# A nanobody against the protein O13800

A glutamate juts from a helix of the target, the protein with UniProt accession O13800, beside a strand carrying methionine, leucine and valine. This meeting of acidic and greasy surfaces is the site for the binder, a nanobody (VHH).

Target sequence: MNQVTQFSGNSANLMLYWILKSYYSRFDRIMWIDTLGTFNPAALPLPCLEKTMLVRSFDAQGLKDAVDELESNLKSSEDQAYALCIDSFSNPIGLLMAQGNISFAHAFMMTLGRKCRILTRKFRLAVYLSTSLVYIKQLHLSKPALGNSWPFCLDHSYILEDQQHNKCLVHCNQSRKDLLGCSQLFLLLKGSFTHEYLTIDFYNGTPVSVSSKLHVSPSLYHSSTLNSPS

Starting binder: DVQLVESGGGLVQPGGSLRLSCAASGRTFSSYAVGWFRQAPGKEREFIGAISGSGGSTYYAVSEKGRFTISRDNSKNTLYLQMNSLRPEDTAVYYCAARSGYTRLSYSDYDYWGQGTLVTVSS

Computed backbone of the complex, before any changes:
């Protein structure tokens, strides 16, 4: 619960919806910061939506203001458990960088990321972020956006690699083992450390996994409709 | 201190649009978080959404699902609520409210209130 977790890739928001759908009963309040205007309330159950505040913030200052608002609410309601979802964190930071002052944008990003992490240590708060991937031609590989210093603000980082047929491979990019509260999710998404390798497919926000160590064929879930897990 | 006056309410048909205005008096308008609430007959006062003092973020109860847009014009000391795709269940008295500091969901945390403007959605 008390950690900052990043999901990177085109399907990262599906993981955010899946987390809330799975765990909303553990939170008293949820803040969803929508920086892209793409929030889909149909992806969440009504009881989850009733405790969710949607924040529309399309620039970096708006993102900071929303985090400051969360801090104020946490201070006034110390007994409540909160989830913060930011979809996407990288977009408003990227727009700030495009304005030309890269050093300011980097400092702004790092200050905000450190604040999120400090809040997860001080309060009953879990933070889930989505970010884009950046393709590196020289290595034929994609990595999370926001550069080399950004991971110091994270406890966990996962890369979602879209596959054909509504499949998505989830790779652990970074994890802190001293944060035991997420060991099961860490072990599942970090399947290379266990005796099994799992391919996790997401269909309408529902994960589907293969029970073998092979990298192929999901068999546990298959949606019969776009809005149903199977 | 700030004084708030809502306007723009009235009768509108289902599917229609309406824009409410909240005029504020005072030089400190930009230092207040300002929001919209509504109260349907027999119901408690319900948060619709708010905008921060800086105007950088807008906050919405998820039940609005993008039908409503909040904006502010600090040069005119005015807050707006644009309502689209109106439904009969949107019939209520709409209130604008302000507080010093950050936004809150609870109406009891807001210090300054307008008198309200009635919106009726019926065929």

All structures and binding effects here come from computation, not experiment. Numbering is sequential along each chain rather than following an antibody scheme. Every edit is to the binder, and each trial starts from the template, the best design so far.

## Trial 1: Tyr102Phe, Arg104Ala, Leu105Val

In the binder's CDR3 loop, Tyr102 rests against target Asp68, Arg104 hydrogen-bonds to target Ser72, and Leu105 touches target Met53. The variant shows a loss in predicted affinity. It has no reliable pose, so new contacts are unknown. Trimming three contacting side chains together may remove too much of the loop's grip.

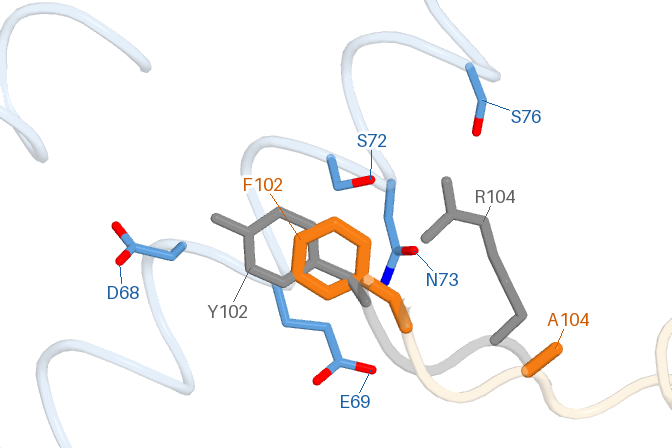
Tyr102Phe and Arg104Ala near target Asp68, Glu69 and Ser72, with old side chains gray, new ones orange and target residues blue. The close-ups each come from a single predicted structure, whose polar contacts are dashed; the description keeps to bonds found in a majority of the models.

## Trial 2: Tyr59Arg, Leu105Gln

Binder Tyr59, in CDR2, lies across target Val55 and Glu69, while binder Leu105 meets target Met53. The edits are predicted to weaken binding greatly, and the binder cannot be placed with confidence. Polar replacements probably suit the greasy strand poorly, though neither is tested alone.

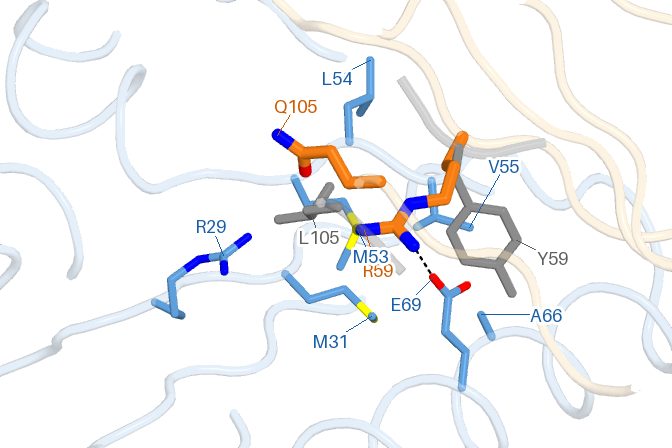
Tyr59Arg and Leu105Gln near target Met53, Val55, Ala66 and Glu69.

## Trial 3: Arg99Lys, Thr103Gly, Ser106Phe

In CDR3, Thr103 grazes target Glu69, while Arg99 and Ser106 have no lasting contact. The computed change in binding is a large increase, and this variant becomes the template.

The backbone of Gly103 now hydrogen-bonds to target Glu69. Phe106 covers target Met53, and binder Leu105 shifts from that methionine to the glutamate. The new bond and the rearranged packing may both help seat the loop. Lys99 makes no steady contact.

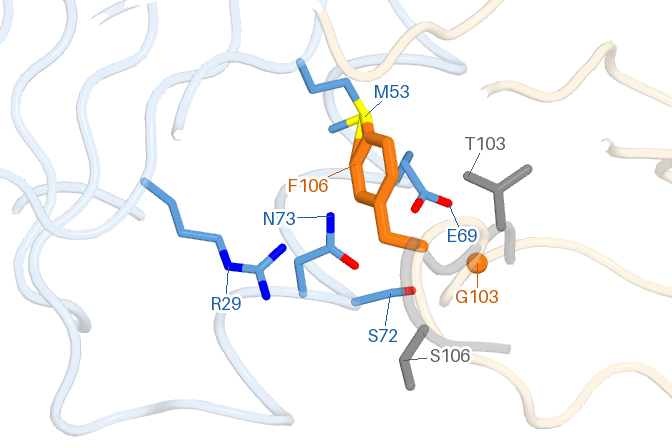
Thr103Gly and Ser106Phe near target Arg29, Met53 and Glu69.

## Trial 4: Arg104Asn, Leu105Lys, Phe106Asn

Binder Arg104 and Leu105 bond to target Glu69 through their backbones, with Leu105 also leaning on it, and binder Phe106 sits on target Met53. Placed in the template, these edits shift predicted binding sharply for the worse. No dependable pose emerges. A likely cause is the loss of two hydrophobic side chains from the loop.

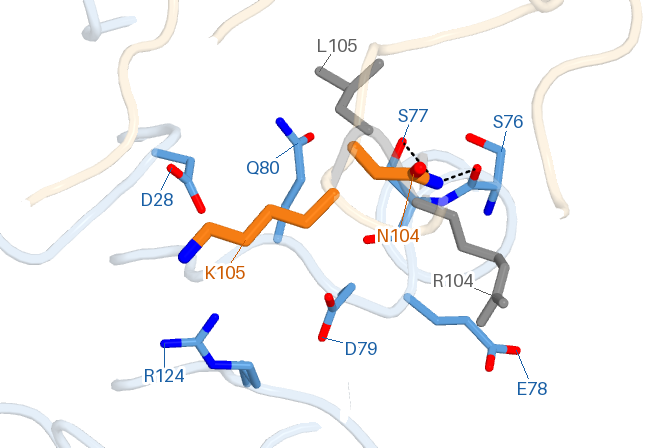
Arg104Asn and Leu105Lys, with the old binder laid onto the variant's pose, near target Ser76, Glu78 and Asp79.

## Trial 5: Thr58Tyr, Tyr59Met, Gly103Leu, Leu105Lys, Phe106Met

Binder Thr58 pairs backbones with target Arg56, and binder Tyr59 nestles among target Met53, Val55, Ala66 and Glu69. In CDR3, Gly103 and Leu105 engage target Glu69, and Phe106 touches target Met53. The edits make for a far worse binder in the prediction. Its pose is uncertain, and blame cannot be divided, but disturbing the packing of both loops is plausibly costly.

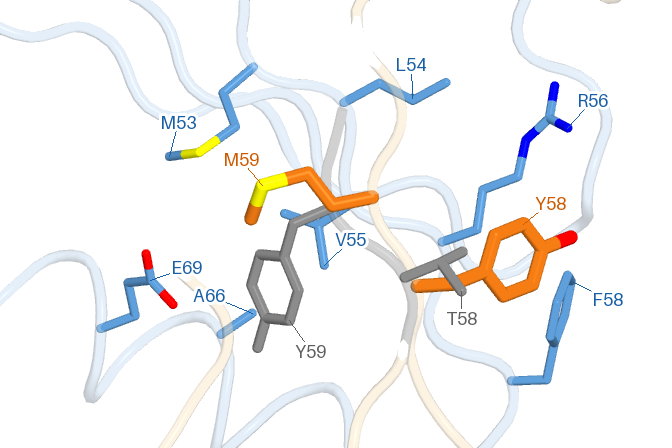
Tyr59Met and Thr58Tyr near target Met53, Val55, Arg56 and Glu69.

## Trial 6: Ser100Thr, Gly101Ser, Arg104Tyr, Ser108Asp, Asp109Glu

Of these CDR3 residues, only Arg104 has a steady contact, its backbone bond to target Glu69. The modelled interaction benefits, and all five edits enter the template.

Tyr104 keeps that bond and also lies against the glutamate. Glu109 brushes target Ser76, and the other new residues find no lasting partner. Binder Tyr102 gains a hydrogen bond to target Asp65 and packing against target Asp65 and Asp68. Meanwhile, binder Leu105 releases target Glu69, and binder Phe106 leaves target Met53. Better contact along the helix seems to outweigh these losses.

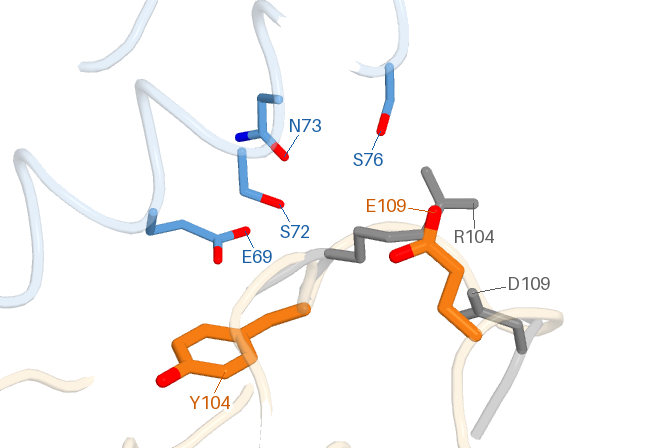
Arg104Tyr and Asp109Glu near target Glu69, Ser72 and Ser76.

## Trial 7: Thr58Glu, Lys65Tyr

Binder Thr58 has its backbone bond to target Arg56, and Lys65, in the binder's framework, touches target Leu49. The variant shows essentially no change in predicted affinity, so the template stays.

Glu58 keeps the backbone bond and adds a salt bridge to the same arginine, while Tyr65 has no stable contact. Nearby framework residues gain packing, but binder Ser54 and Tyr59 lose hydrogen bonds to target Asp65. Gains and losses may cancel.

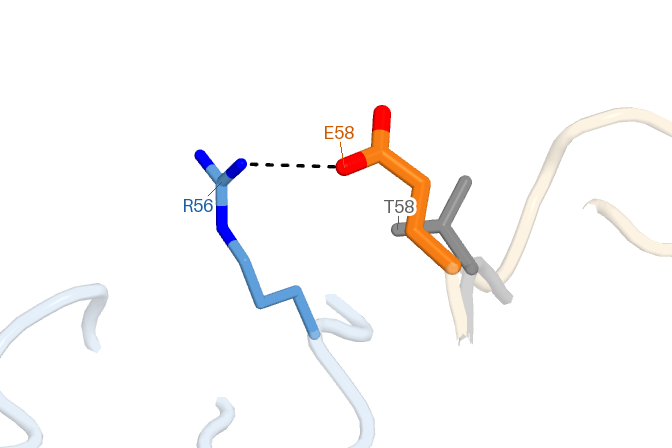
Thr58Glu beside target Arg56.

## Trial 8: Ser57Thr, Tyr59Phe, Leu105Met

Binder Ser57 hydrogen-bonds to the target's own Ser57 and the backbone of target Gly62. Binder Tyr59 supplements its packing with bonds to the backbones of target Asp65 and Ala66, and binder Leu105 touches target Met53. These edits weaken predicted binding.

Thr57 trades serine's bonds for one to target Asp65, which loses its bond to binder Ser54. Phe59 retains the packing without the hydrogen bonds, and Met105 reaches target Arg29, Met53 and Asn73. The altered polar network of CDR2 may be responsible, but no edit is isolated.

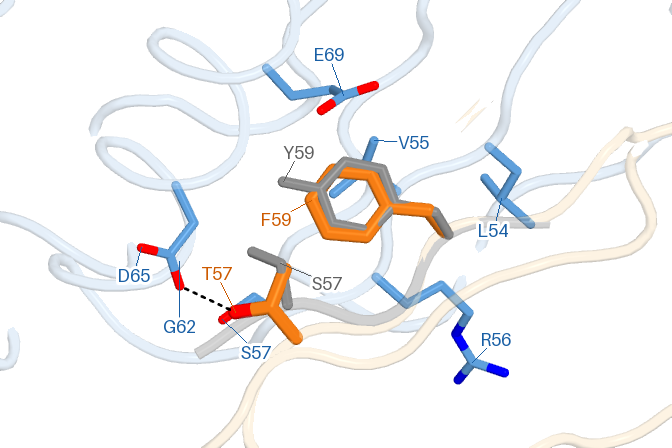
Tyr59Phe and Ser57Thr near target Val55, Ser57, Gly62 and Asp65.

## Trial 9: Gly56Asn, Ser57Thr

Binder Gly56 skims the target around Phe58 and Asp59, while binder Ser57 bonds to target Ser57 and Gly62. The computed change in binding is negligible, and neither edit is kept.

Asn56 pairs backbones with target Phe58 and hydrogen-bonds to target Asp59. Thr57 keeps only the bond to target Gly62, and binder Ser54 and Tyr59 lose theirs to target Asp65. This looks like an even exchange of polar contacts.

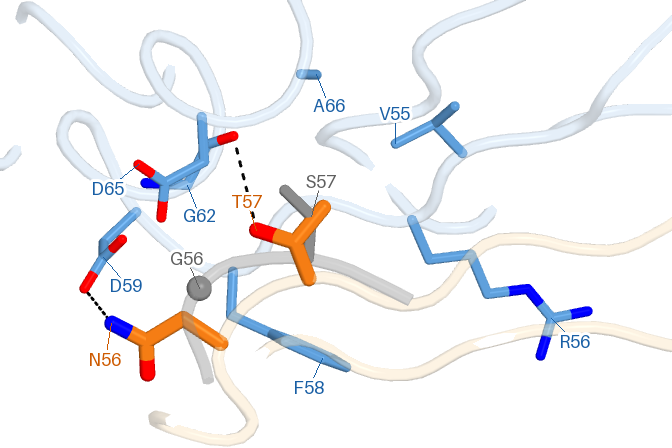
Ser57Thr and Gly56Asn near target Phe58, Asp59, Gly62 and Asp65.

## Trial 10: Ser57Thr, Thr58Glu, Tyr59Phe, Lys65Tyr

In the template, binder Ser57 bonds to target Ser57 and Gly62, Thr58 pairs with target Arg56, Tyr59 spans strand and helix, and Lys65 meets target Leu49. Together, the edits shift modelled binding unfavorably.

Glu58 forms its salt bridge, and Tyr65 spreads over target Phe39, Pro41, Leu54 and Arg56. However, Thr57 takes over from binder Ser54 in bonding to target Asp65, Phe59 lacks tyrosine's hydrogen bonds, and binder Tyr102 stops packing against target Asp68. The added contacts apparently fail to repay those lost along the helix.

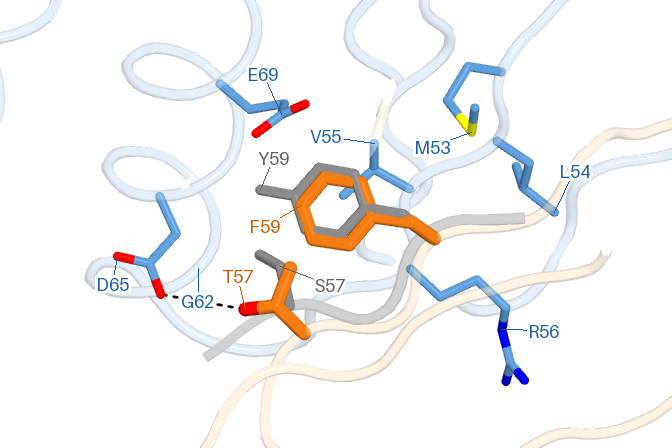
Tyr59Phe and Ser57Thr near target Met53, Val55, Asp65 and Glu69.

## Trial 11: Tyr59Phe, Gly103Arg, Tyr104Leu, Leu105Met

Binder Tyr59 sits between strand and helix, bonding to the helix backbone. Binder Gly103 and Tyr104 hold target Glu69, and binder Leu105 touches target Met53. The edits make for a better predicted binder, which becomes the template.

Arg103 keeps the backbone bond to target Glu69, extends along target Ser72 and Ser76, and hydrogen-bonds to the latter. Leu104 preserves its predecessor's contacts, Phe59 keeps the ring packing, and Met105 touches target Arg29 and Met53. Since Phe59 and Met105 also appear in the poorer variant of trial 8, the arginine's reach is a plausible, unproven source of the gain.

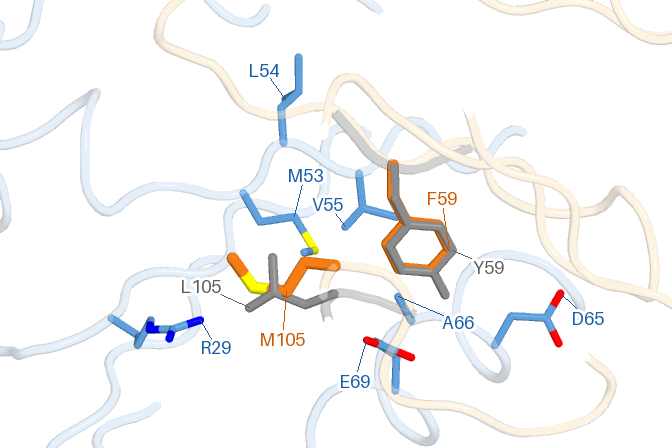
Tyr59Phe and Leu105Met near target Arg29, Met53, Val55 and Glu69.

## Trial 12: Gly56Asn

Binder Gly56 makes only glancing contact with the target, from Arg56 to Asp59 and at Gly62 and Asp65. The predicted interaction is largely unaffected, and the template keeps glycine. Asn56 hydrogen-bonds to target Asp59 and rests against it and target Gln61. The new bond may merely replace one to water.

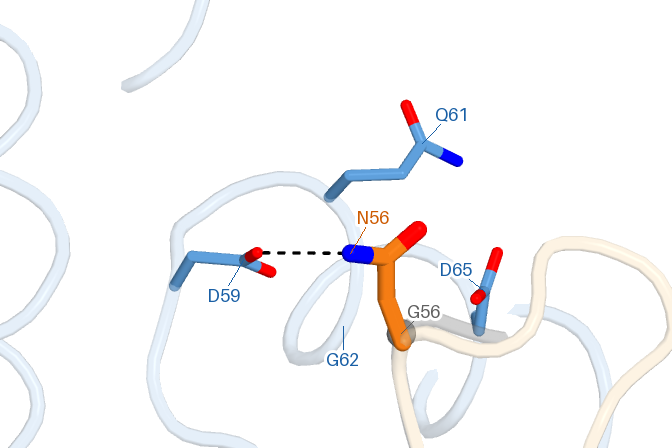
Gly56Asn near target Asp59, Gln61, Gly62 and Asp65.

## Trial 13: Gly56Asn, Arg103Lys

Binder Gly56 lightly brushes the target near Asp59, while binder Arg103 engages target Glu69, Ser72 and Ser76. The variant shows a large loss in computed affinity.

Lys103 retains only the backbone bond to target Glu69. Asn56 bonds to target Gln61, and binder Ser52 and Ser54 lose their bonds to target Asp65. Because Gly56Asn alone is neutral, Arg103Lys is implicated, at least in this pairing. Positive charge alone seems insufficient, and arginine's longer, broader side chain may be what reaches the target serines.

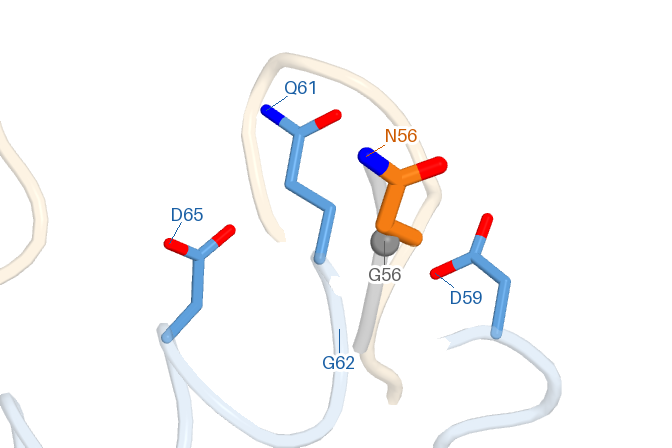
Gly56Asn in this variant, with target Asp59, Gln61 and Asp65.

## Trial 14: Ser57Thr

Binder Ser57 hydrogen-bonds to target Ser57 and Gly62 and fits closely against that glycine. The edit slightly weakens predicted binding and is not kept. Thr57 touches target Gly62 and Asp65 but swaps serine's hydrogen bonds for one to the aspartate. The extra methyl probably redirects the hydroxyl, a small cost that may also contribute in trials 8 and 10 and be masked in trial 9.

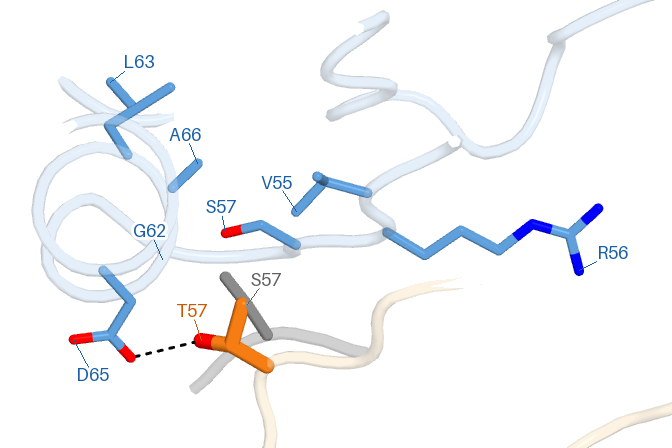
Ser57Thr near target Ser57, Gly62 and Asp65.

## The final design and what the target wants

The best design is the variant from trial 11: DVQLVESGGGLVQPGGSLRLSCAASGRTFSSYAVGWFRQAPGKEREFIGAISGSGGSTFYAVSEKGRFTISRDNSKNTLYLQMNSLRPEDTAVYYCAAKTSYRLMFYDEYDYWGQGTLVTVSS

It carries Tyr59Phe, Arg99Lys, Ser100Thr, Gly101Ser, Thr103Arg, Arg104Leu, Leu105Met, Ser106Phe, Ser108Asp and Asp109Glu. It is predicted to bind far better than the starting binder, through a confidently modelled interface.

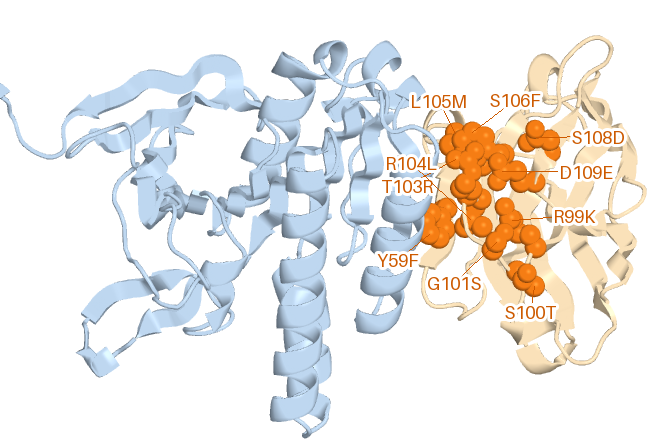
The whole final complex, with the target pale blue, the binder pale orange and side chains that differ from the start as orange spheres.

The predictions favor a binder that holds both strand and helix. Binder Thr58, Tyr60 and Val62 pair backbones with target Arg56, Leu54 and Thr52, respectively. An aromatic ring at binder position 59 bridges strand and helix, and its hydroxyl appears dispensable. Small hydroxyl side chains suit CDR2, where Ser52 and Ser54 bond to target Asp65 and serine is slightly preferred to threonine at 57.

In CDR3, the predictions favor Tyr102 against target Asp68, arginine at 103 reaching target Ser76, and backbone bonds from 103 and 104 to target Glu69. Leucine or tyrosine fits at 104, and leucine or methionine at 105 covers target Met53.

They argue against lysine at 103 and against polar replacements for the hydrophobic residues at 59, 105 and 106, although these appear only in combined edits. Extra polar contacts from binder positions 56 and 58 bring no predicted gain in the variants tried.